Designing a minibinder against a DUF2971 domain-containing protein from Chryseobacterium

Target sequence: MNSLYQTLEDRNNPEDIEYYGPFKCRKKTSWLGDGYYFWDSFLELAHFWGKNSGYGTYVICHATADLNENLCYDLVGNYSHMKDMINIVNRMESEGLVNKTTTVKRIIEFMRKIDCFNQYAIRVIGTNSIANNDGNDSFLQRFKFDSKLPAYLDLIPPIQVCIYDCAKVSLQDYRIIHPDIYTDEYLV

Starting binder, the first baseline: NDFDDYGEDGLSEKEAWAILEGYNPEDDEDDSIVSRVLDVLDTQPEDSPAYKAALEILLKFKELLQ

Predicted complex (target, then binder):
Amino acid sequence: MNSLYQTLEDRNNPEDIEYYGPFKCRKKTSWLGDGYYFWDSFLELAHFWGKNSGYGTYVICHATADLNENLCYDLVGNYSHMKDMINIVNRMESEGLVNKTTTVKRIIEFMRKIDCFNQYAIRVIGTNSIANNDGNDSFLQRFKFDSKLPAYLDLIPPIQVCIYDCAKVSLQDYRIIHPDIYTDEYLV
Amino acid sequence: NDFDDYGEDGLSEKEAWAILEGYNPEDDEDDSIVSRVLDVLDTQPEDSPAYKAALEILLKFKELLQ
């Protein structure tokens, strides 16, 4: 079971968040298509997002889900899934189906239509890399391998999960954990 | 009821840009064959020539992978 964190704008609505959540993103600009977006494992990512998203005040919800290899297409830690996508994209390139403007979302959407991606979630590192290109300021726990070279170890990589079917991954216990004033433990 | 704002916007491109200073938004639309196929399948009648052509491309590639 993975710990997942969702950062939301604080609209003075804690009861509605816990009752109706998690919330699905259907925006055409979403990175991985329509689904429920979470930060994986590191609460620090959810706080970083909240502090830097322009929300002012923000809410963090925690849930757990089963992201095993049969349920999740894992482009962070599953080499079989990573090699599978590389092979498919290489074949798409050789057939002239993709070019340098093709987005990850469109590749995934096409893969789902041909039954090459049937999992109920996808896990990625969302670092396309402004943080990596401009240095270390916005990266949470980045250390150098060499003091004179831009070679880094990132101990808190920005791992993002998009869930397409919450029931299939056993998403459960969705509840507010921040700010403290919205938690049951605080009001005692 | 405005709870859709949370679900629709997840990690929106605009929010990502606020954090990821120094990058331009993508200037180019995705004009690949993959994108054209997906758009045609989503918007055209199933009996149209465009839909049939898009479906043929999709199914040909599916067979090629097998």
């Amino acid at each position: 079971m993975n710990s997942l964190y969702q950062t939301l704008e604080d609209r003075n609505n804690p009861e509605d968040i816990e009752y109706y959540g998690p919330f699905k993103c259907r925006k055409k600009t979403s990175w991985l298509g329509d689904g429920y977006y979470f930060w994986d494992s590191f609460l620090e990512l959810a706080h970083f997002w909240g502090k830097n998203s322009g929300y002012g005040t923000y809410v963090i919800c925690h849930a757990t889900a089963d992201l095993n290899e049969n349920l999740c297409y894992d482009l962070v830690g599953n080499y079989s899934h990573m090699k599978d996508m590389i092979n498919i994209v290489n074949r798409m390139e050789s057939e002239g189906l993709v070019n340098k403007t093709t987005t990850v979302k469109r590749i995934i959407e096409f893969m789902r239509k041909i039954d090459c991606f049937n999992q109920y979630a996808i896990r990625v590192i969302g670092t396309n890399s402004i943080a990596n290109n401009d240095g270390n300021d916005s990266f949470l726990q980045r250390f150098k391998f060499d003091s004179k070279l831009p070679a880094y170890l990132d101990l808190i990589p920005p791992i993002q999960v998009c869930i397409y079917d919450c029931a299939k991954v056993s998403l459960q216990d969705y509840r507010i954990i921040h700010p403290d004033i919205y938690t049951d433990e605080y009001l005692v | 009821n405005d709870f859709d704002d949370y679900g629709e916007d997840g990690l929106s491109e605009k929010e990502a840009w606020a954090i990821l200073e120094g990058y331009n938004p993508e200037d180019d639309e995705d004009d690949s064959i993959v994108s054209r196929v997906l758009d045609v399948l989503d918007t055209q009648p199933e009996d149209s020539p465009a839909y049939k052509a898009a479906l043929e491309i999709l199914l040909k590639f599916k067979e090629l992978l097998q």

Every structure and binding outcome here comes from computation, not from measurement.

1. Q: What do the binder substitutions E15→R, V37→Y and K62→E do to predicted binding? A: It becomes much weaker, with no reliable placement on the target. In the baseline, E15 touches target W49, V37 touches target F110, and K62 forms a salt bridge with target D115. Glutamate at 62 would probably repel that aspartate, though any of the three could be responsible.

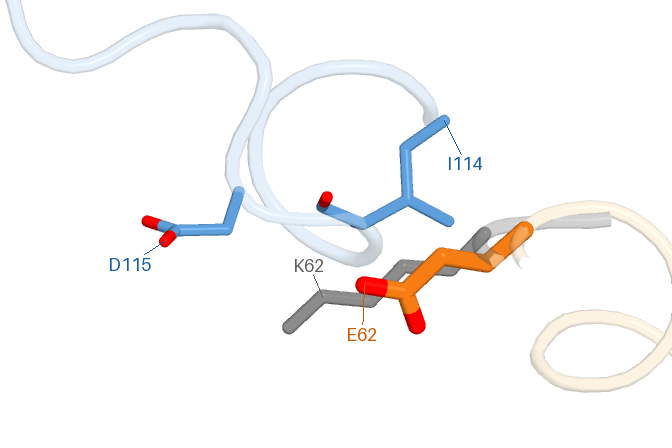
Binder K62→E beside target I114 and D115, with the old side chain gray, the new one orange and target residues blue. These views use one predicted model apiece and draw its polar contacts as dashes; the discussion ignores those that don't recur across predictions.

2. Q: Is binding predicted to be tighter, looser or the same with E21→R and D28→N? A: Looser. Position 21 gives up a faint contact with target D134, while N28 just brushes target T101. These marginal contacts do not explain the decline.

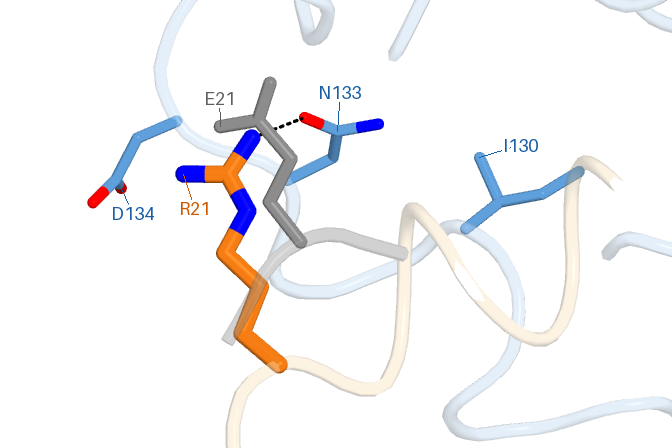
Binder E21→R with target I130, N133 and D134.

3. Q: Are D5→A, D30→E and V37→N a predicted gain, loss or wash? A: A large loss, leaving no trustworthy pose. Baseline D5 has no lasting contact, but D30 hydrogen-bonds to the backbone of target T103 and V37 meets target F110. Polar asparagine may suit that aromatic neighbor poorly, although its effect is not isolated.

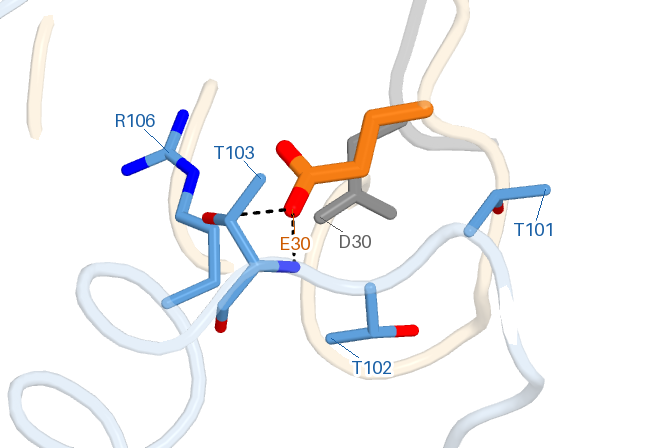
Binder D30→E with target T101, T102, T103 and R106.

4. Q: Do E15→R, S32→R and V34→I push predicted affinity up or down? A: Far down, and the binding mode becomes uncertain. Baseline E15 touches target W49, S32 hydrogen-bonds to target T102, and V34 nestles among target L97, V98, R106 and F110. Larger side chains at 32 and 34 may crowd this close approach.

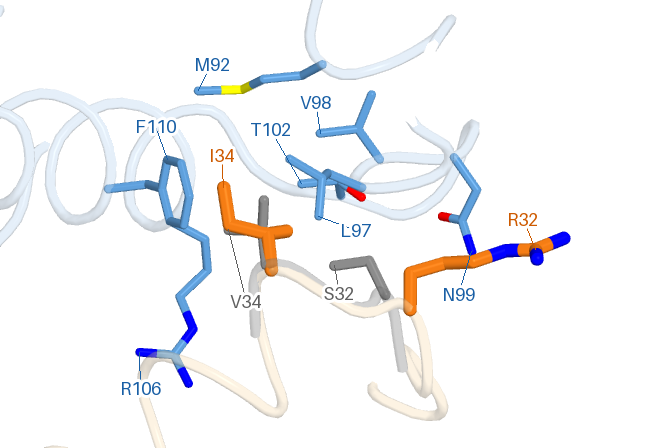
Binder V34→I and S32→R with target L97, V98, T102, R106 and F110.

5. Q: What is the predicted verdict on E13→R, E29→D and V34→A? A: Favorable; binding goes up, and this mutant becomes the baseline. E13 had no stable partner, whereas R13 forms a salt bridge with target E95 and a hydrogen bond to its backbone. A34 gives up valine's contacts with target V98 and R106, but still touches target L97 and F110 and keeps its backbone hydrogen bond to L97. Position 29 still only grazes target T101. The binder shifts, bringing its W17 against target G96. The new charge pair and smaller side chain plausibly help, but their effects cannot be separated.

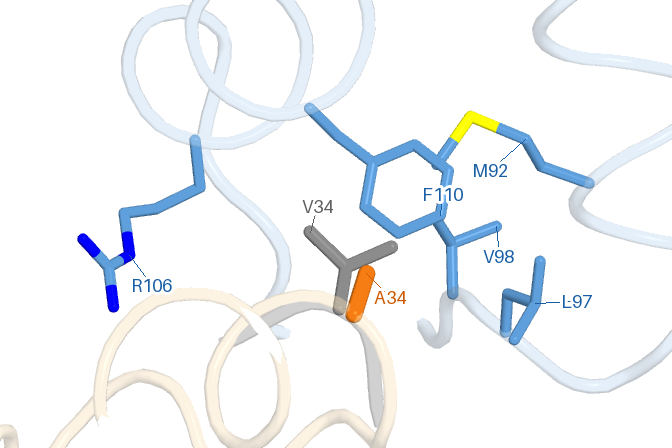
Binder V34→A with target M92, L97, V98, R106 and F110.

6. Q: Is predicted binding impaired by E26→Y and D30→H? A: Yes, severely. Y26 gains only a glancing contact with target K28. H30 lacks aspartate's hydrogen bond to the backbone of target T103, and binder D31 loses its bonds to target N99 and T101. Disruption of this polar loop network is a likely cause.

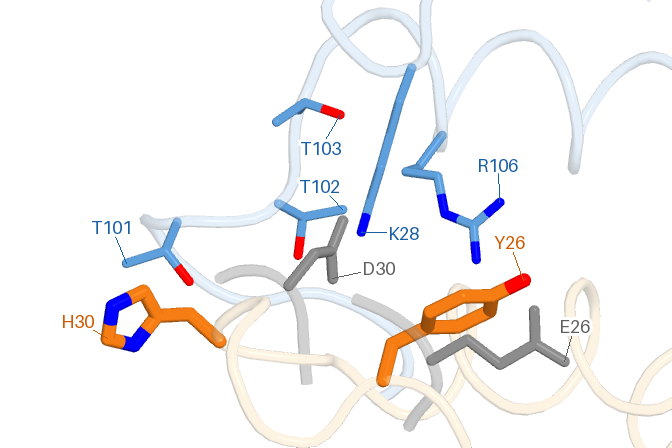
Binder D30→H and E26→Y with target K28, T101, T102, T103 and R106.

7. Q: What consequence do I57→K, L58→I and L64→K have for predicted binding? A: It weakens greatly. K57 presses more closely against target L97, and I58 keeps leucine's partners. K64 forms a salt bridge with target E95, but the pose shifts and binder R13 loses its bonds to that same glutamate. The new bridge may merely replace the old one, while lysine at 57 brings charge to a hydrophobic surface.

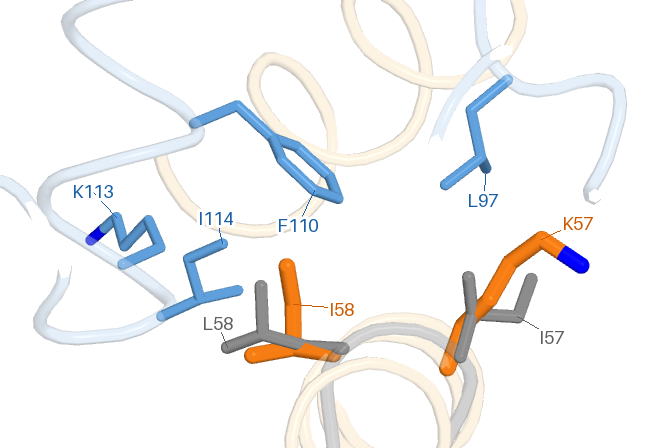
Binder L58→I and I57→K with target L97, F110, K113 and I114.

8. Q: Should D29→E, F61→D and L64→V give tighter, looser or the same binding in the prediction? A: Much looser, with no dependable pose. Baseline D29 is peripheral and L64 lies against target R91 and E95, while F61 reaches those residues plus target M92, L97, F110 and I114. Putting a small, charged aspartate into this largely hydrophobic pocket is the likeliest problem.

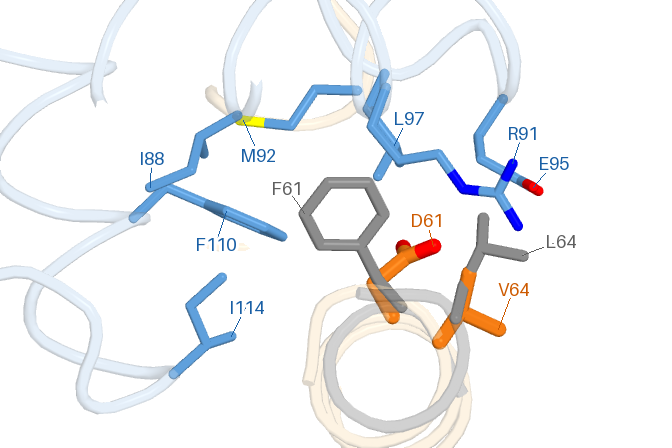
Binder F61→D and L64→V with target R91, M92, E95, L97, F110 and I114.

9. Q: Do D30→A, D31→S and L38→F amount to a predicted gain, loss or wash? A: A heavy loss; the complex cannot be placed reliably. The mutant removes both aspartates that hydrogen-bond to target N99, T101 and T103. It also puts a rigid ring where L38 fits among target R106, E109, F110 and K113. Either change could be costly.

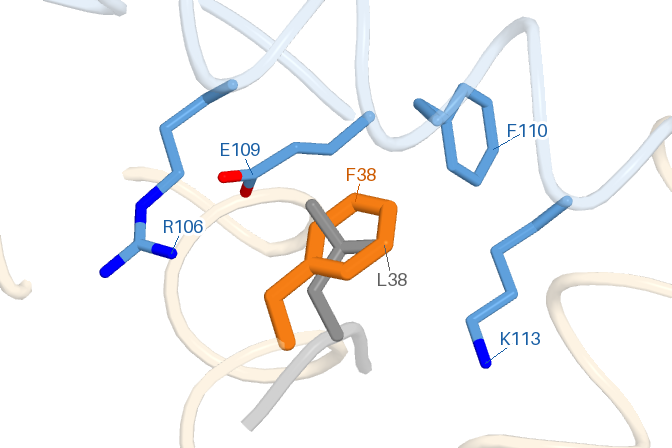
Binder L38→F with target R106, E109, F110 and K113.

10. Q: Which way do A34→L, L58→F and F61→Y move predicted affinity? A: Sharply down. L34 touches more of the target and F58 retains leucine's partners. Y61 hydrogen-bonds to target E95 but loses target R91, M92, F110 and I114. Binder V37 leaves target F110, and binder D42 approaches the like-charged target E109. The added bulk and hydroxyl seem to disturb the hydrophobic fit.

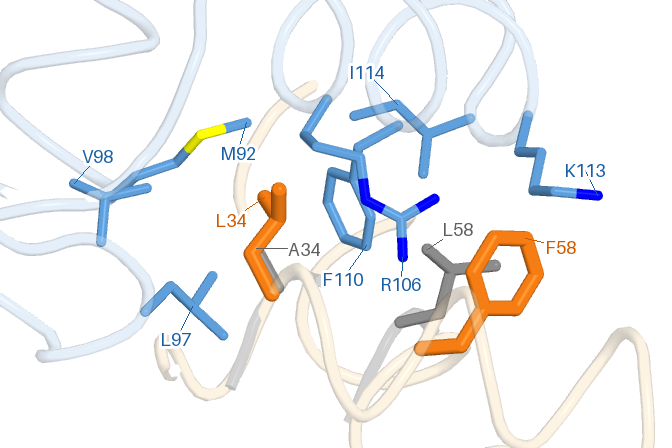
Binder A34→L and L58→F with target M92, L97, V98, R106, F110, K113 and I114.

11. Q: How do I33→V, S35→Y and F61→W fare in predicted binding? A: Very unfavorably. V33 stays against target L97 and adds a backbone hydrogen bond, but Y35 loses serine's hydrogen bonds to target R106, and W61 no longer touches target I114. Binder R13 and D31 each lose a hydrogen bond too. The larger rings may prevent the binder from seating closely.

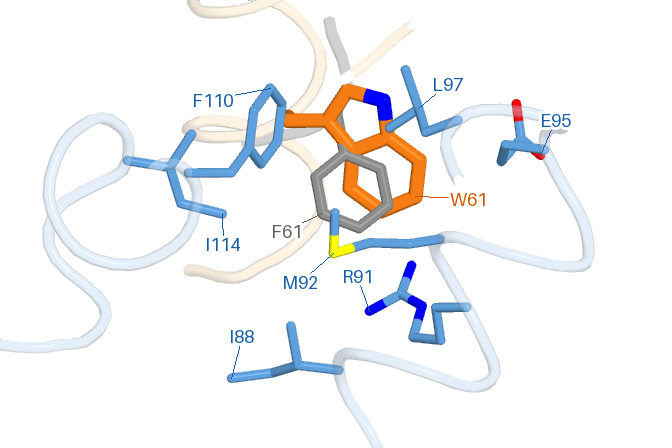
Binder F61→W with target R91, M92, E95, L97, F110 and I114.

12. Q: Do W17→F and A50→E impair predicted binding? A: No, they enhance it, and both pass into the new baseline. F17 keeps tryptophan's contact with target L97 and drops the one with target G96. Position 50 has no lasting target contact either way. The smaller ring may fit better, but the contacts offer no clear explanation.

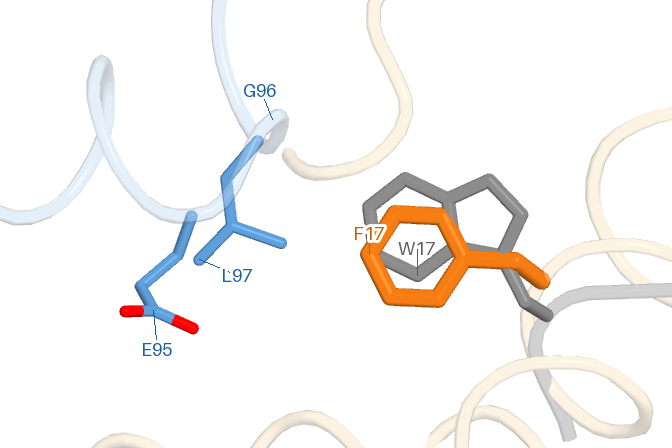
Binder W17→F with target E95, G96 and L97.

13. Q: What happens to predicted binding with D2→N and K60→R? A: It is essentially unchanged, and the baseline stays. Neither position engages the target steadily before or after, which probably explains the tolerance.

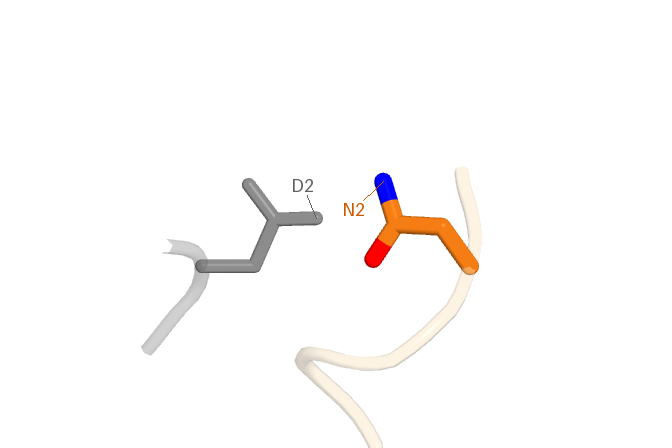
Binder D2→N, with the old binder laid onto the new pose and no target residue near enough to draw.

14. Q: Is the predicted binding tighter, looser or the same after D30→E and L58→N? A: Looser. E30 keeps the bond to the backbone of target T103 and adds one to its side chain. Binder D31 and S32 gain backbone bonds, but D31 loses its side-chain bonds to target N99 and T101, and binder S35 loses one to target R106. N58 loses target K113 and sets a polar group against target F110 and I114. Both the rearranged loop and poorer packing could contribute.

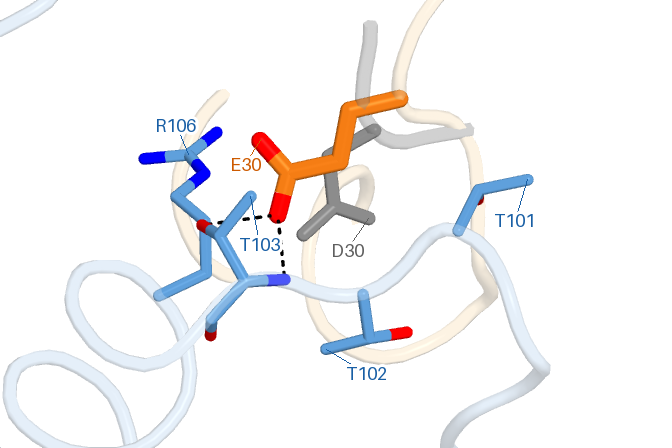
Binder D30→E with target T101, T102, T103 and R106.

15. Q: Are R13→H, D29→H and F61→L a gain, loss or wash for predicted binding? A: A large loss. H13 makes neither the salt bridge nor the hydrogen bond to target E95, and position 29 remains marginal. L61 loses target M92 and E95. Histidine is shorter than arginine and mostly neutral, while leucine probably fills the pocket less fully than phenylalanine.

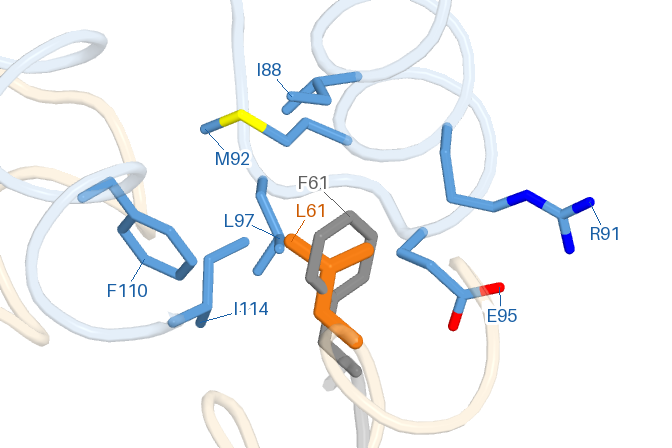
Binder F61→L with target R91, M92, E95, L97, F110 and I114.

16. Q: Do Y6→P and G22→A push predicted affinity up or down? A: Neither, it seems, so the baseline is kept. Y6 touched the target in the starting design, but both positions now lack persistent contacts, with or without the substitutions.

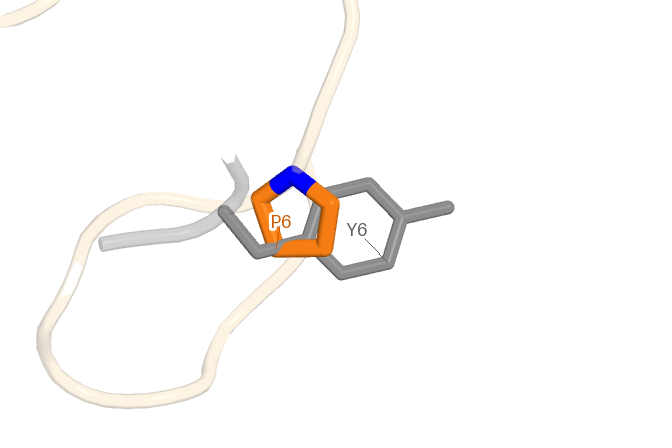
Binder Y6→P, with no target residue near enough to draw.

17. Q: What verdict do the predictions give L38→M, L58→F and L65→Y? A: Strongly unfavorable. M38 loses target R106, F58 keeps leucine's partners, and Y65 reaches beyond target R91 to I88 and C116. Binder V37 leaves target F110, and binder L64 leaves target E95. The V37 loss also accompanies F58 in mutant 10, suggesting that the ring crowds its neighbors.

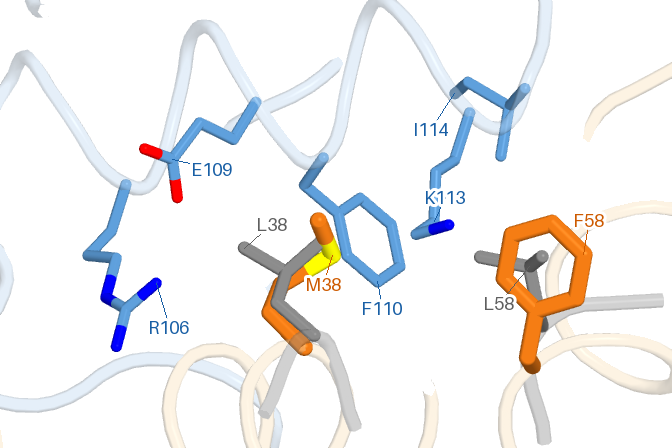
Binder L38→M and L58→F with target R106, E109, F110, K113 and I114.

The best design is mutant 12, which carries E13→R, W17→F, E29→D, V34→A and A50→E. It has a confidently modelled interface and is predicted to bind far better than the starting design.

Final binder: NDFDDYGEDGLSRKEAFAILEGYNPEDDDDDSIASRVLDVLDTQPEDSPEYKAALEILLKFKELLQ

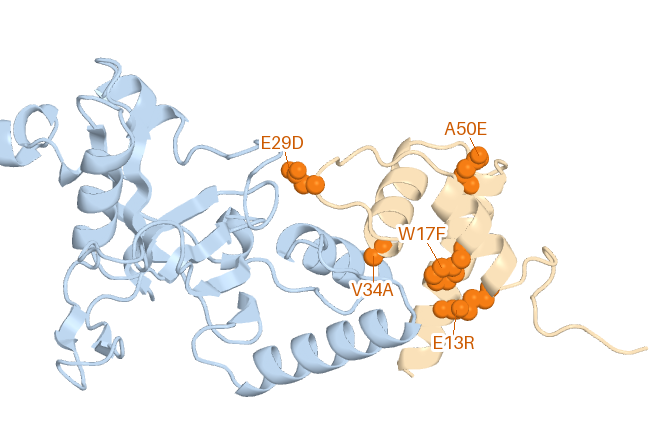
The final complex, with the target pale blue, the binder pale orange and side chains that differ from the start as orange spheres.

The predictions favor a closely fitted hydrophobic center over target M92, L97, F110 and I114. The binder supplies phenylalanine at 61, leucines at 38 and 58, a small alanine at 34, and support from F17, I33 and V37. Around this center, the favored polar contacts are binder R13 with target E95, binder D30 and D31 with target N99, T101 and T103, binder S35 and D39 with target R106, and binder K62 with target D115.

The predictions disfavor mutants that add bulk at binder 34, 38 or 58, put polar groups into the hydrophobic center, or replace F61 or the loop aspartates D30 and D31. An extra contact does not ensure a predicted gain when established ones are displaced. Binder positions 2, 6, 22 and 60 appear tolerant. Because every mutant combines substitutions, these preferences for individual positions remain inferences.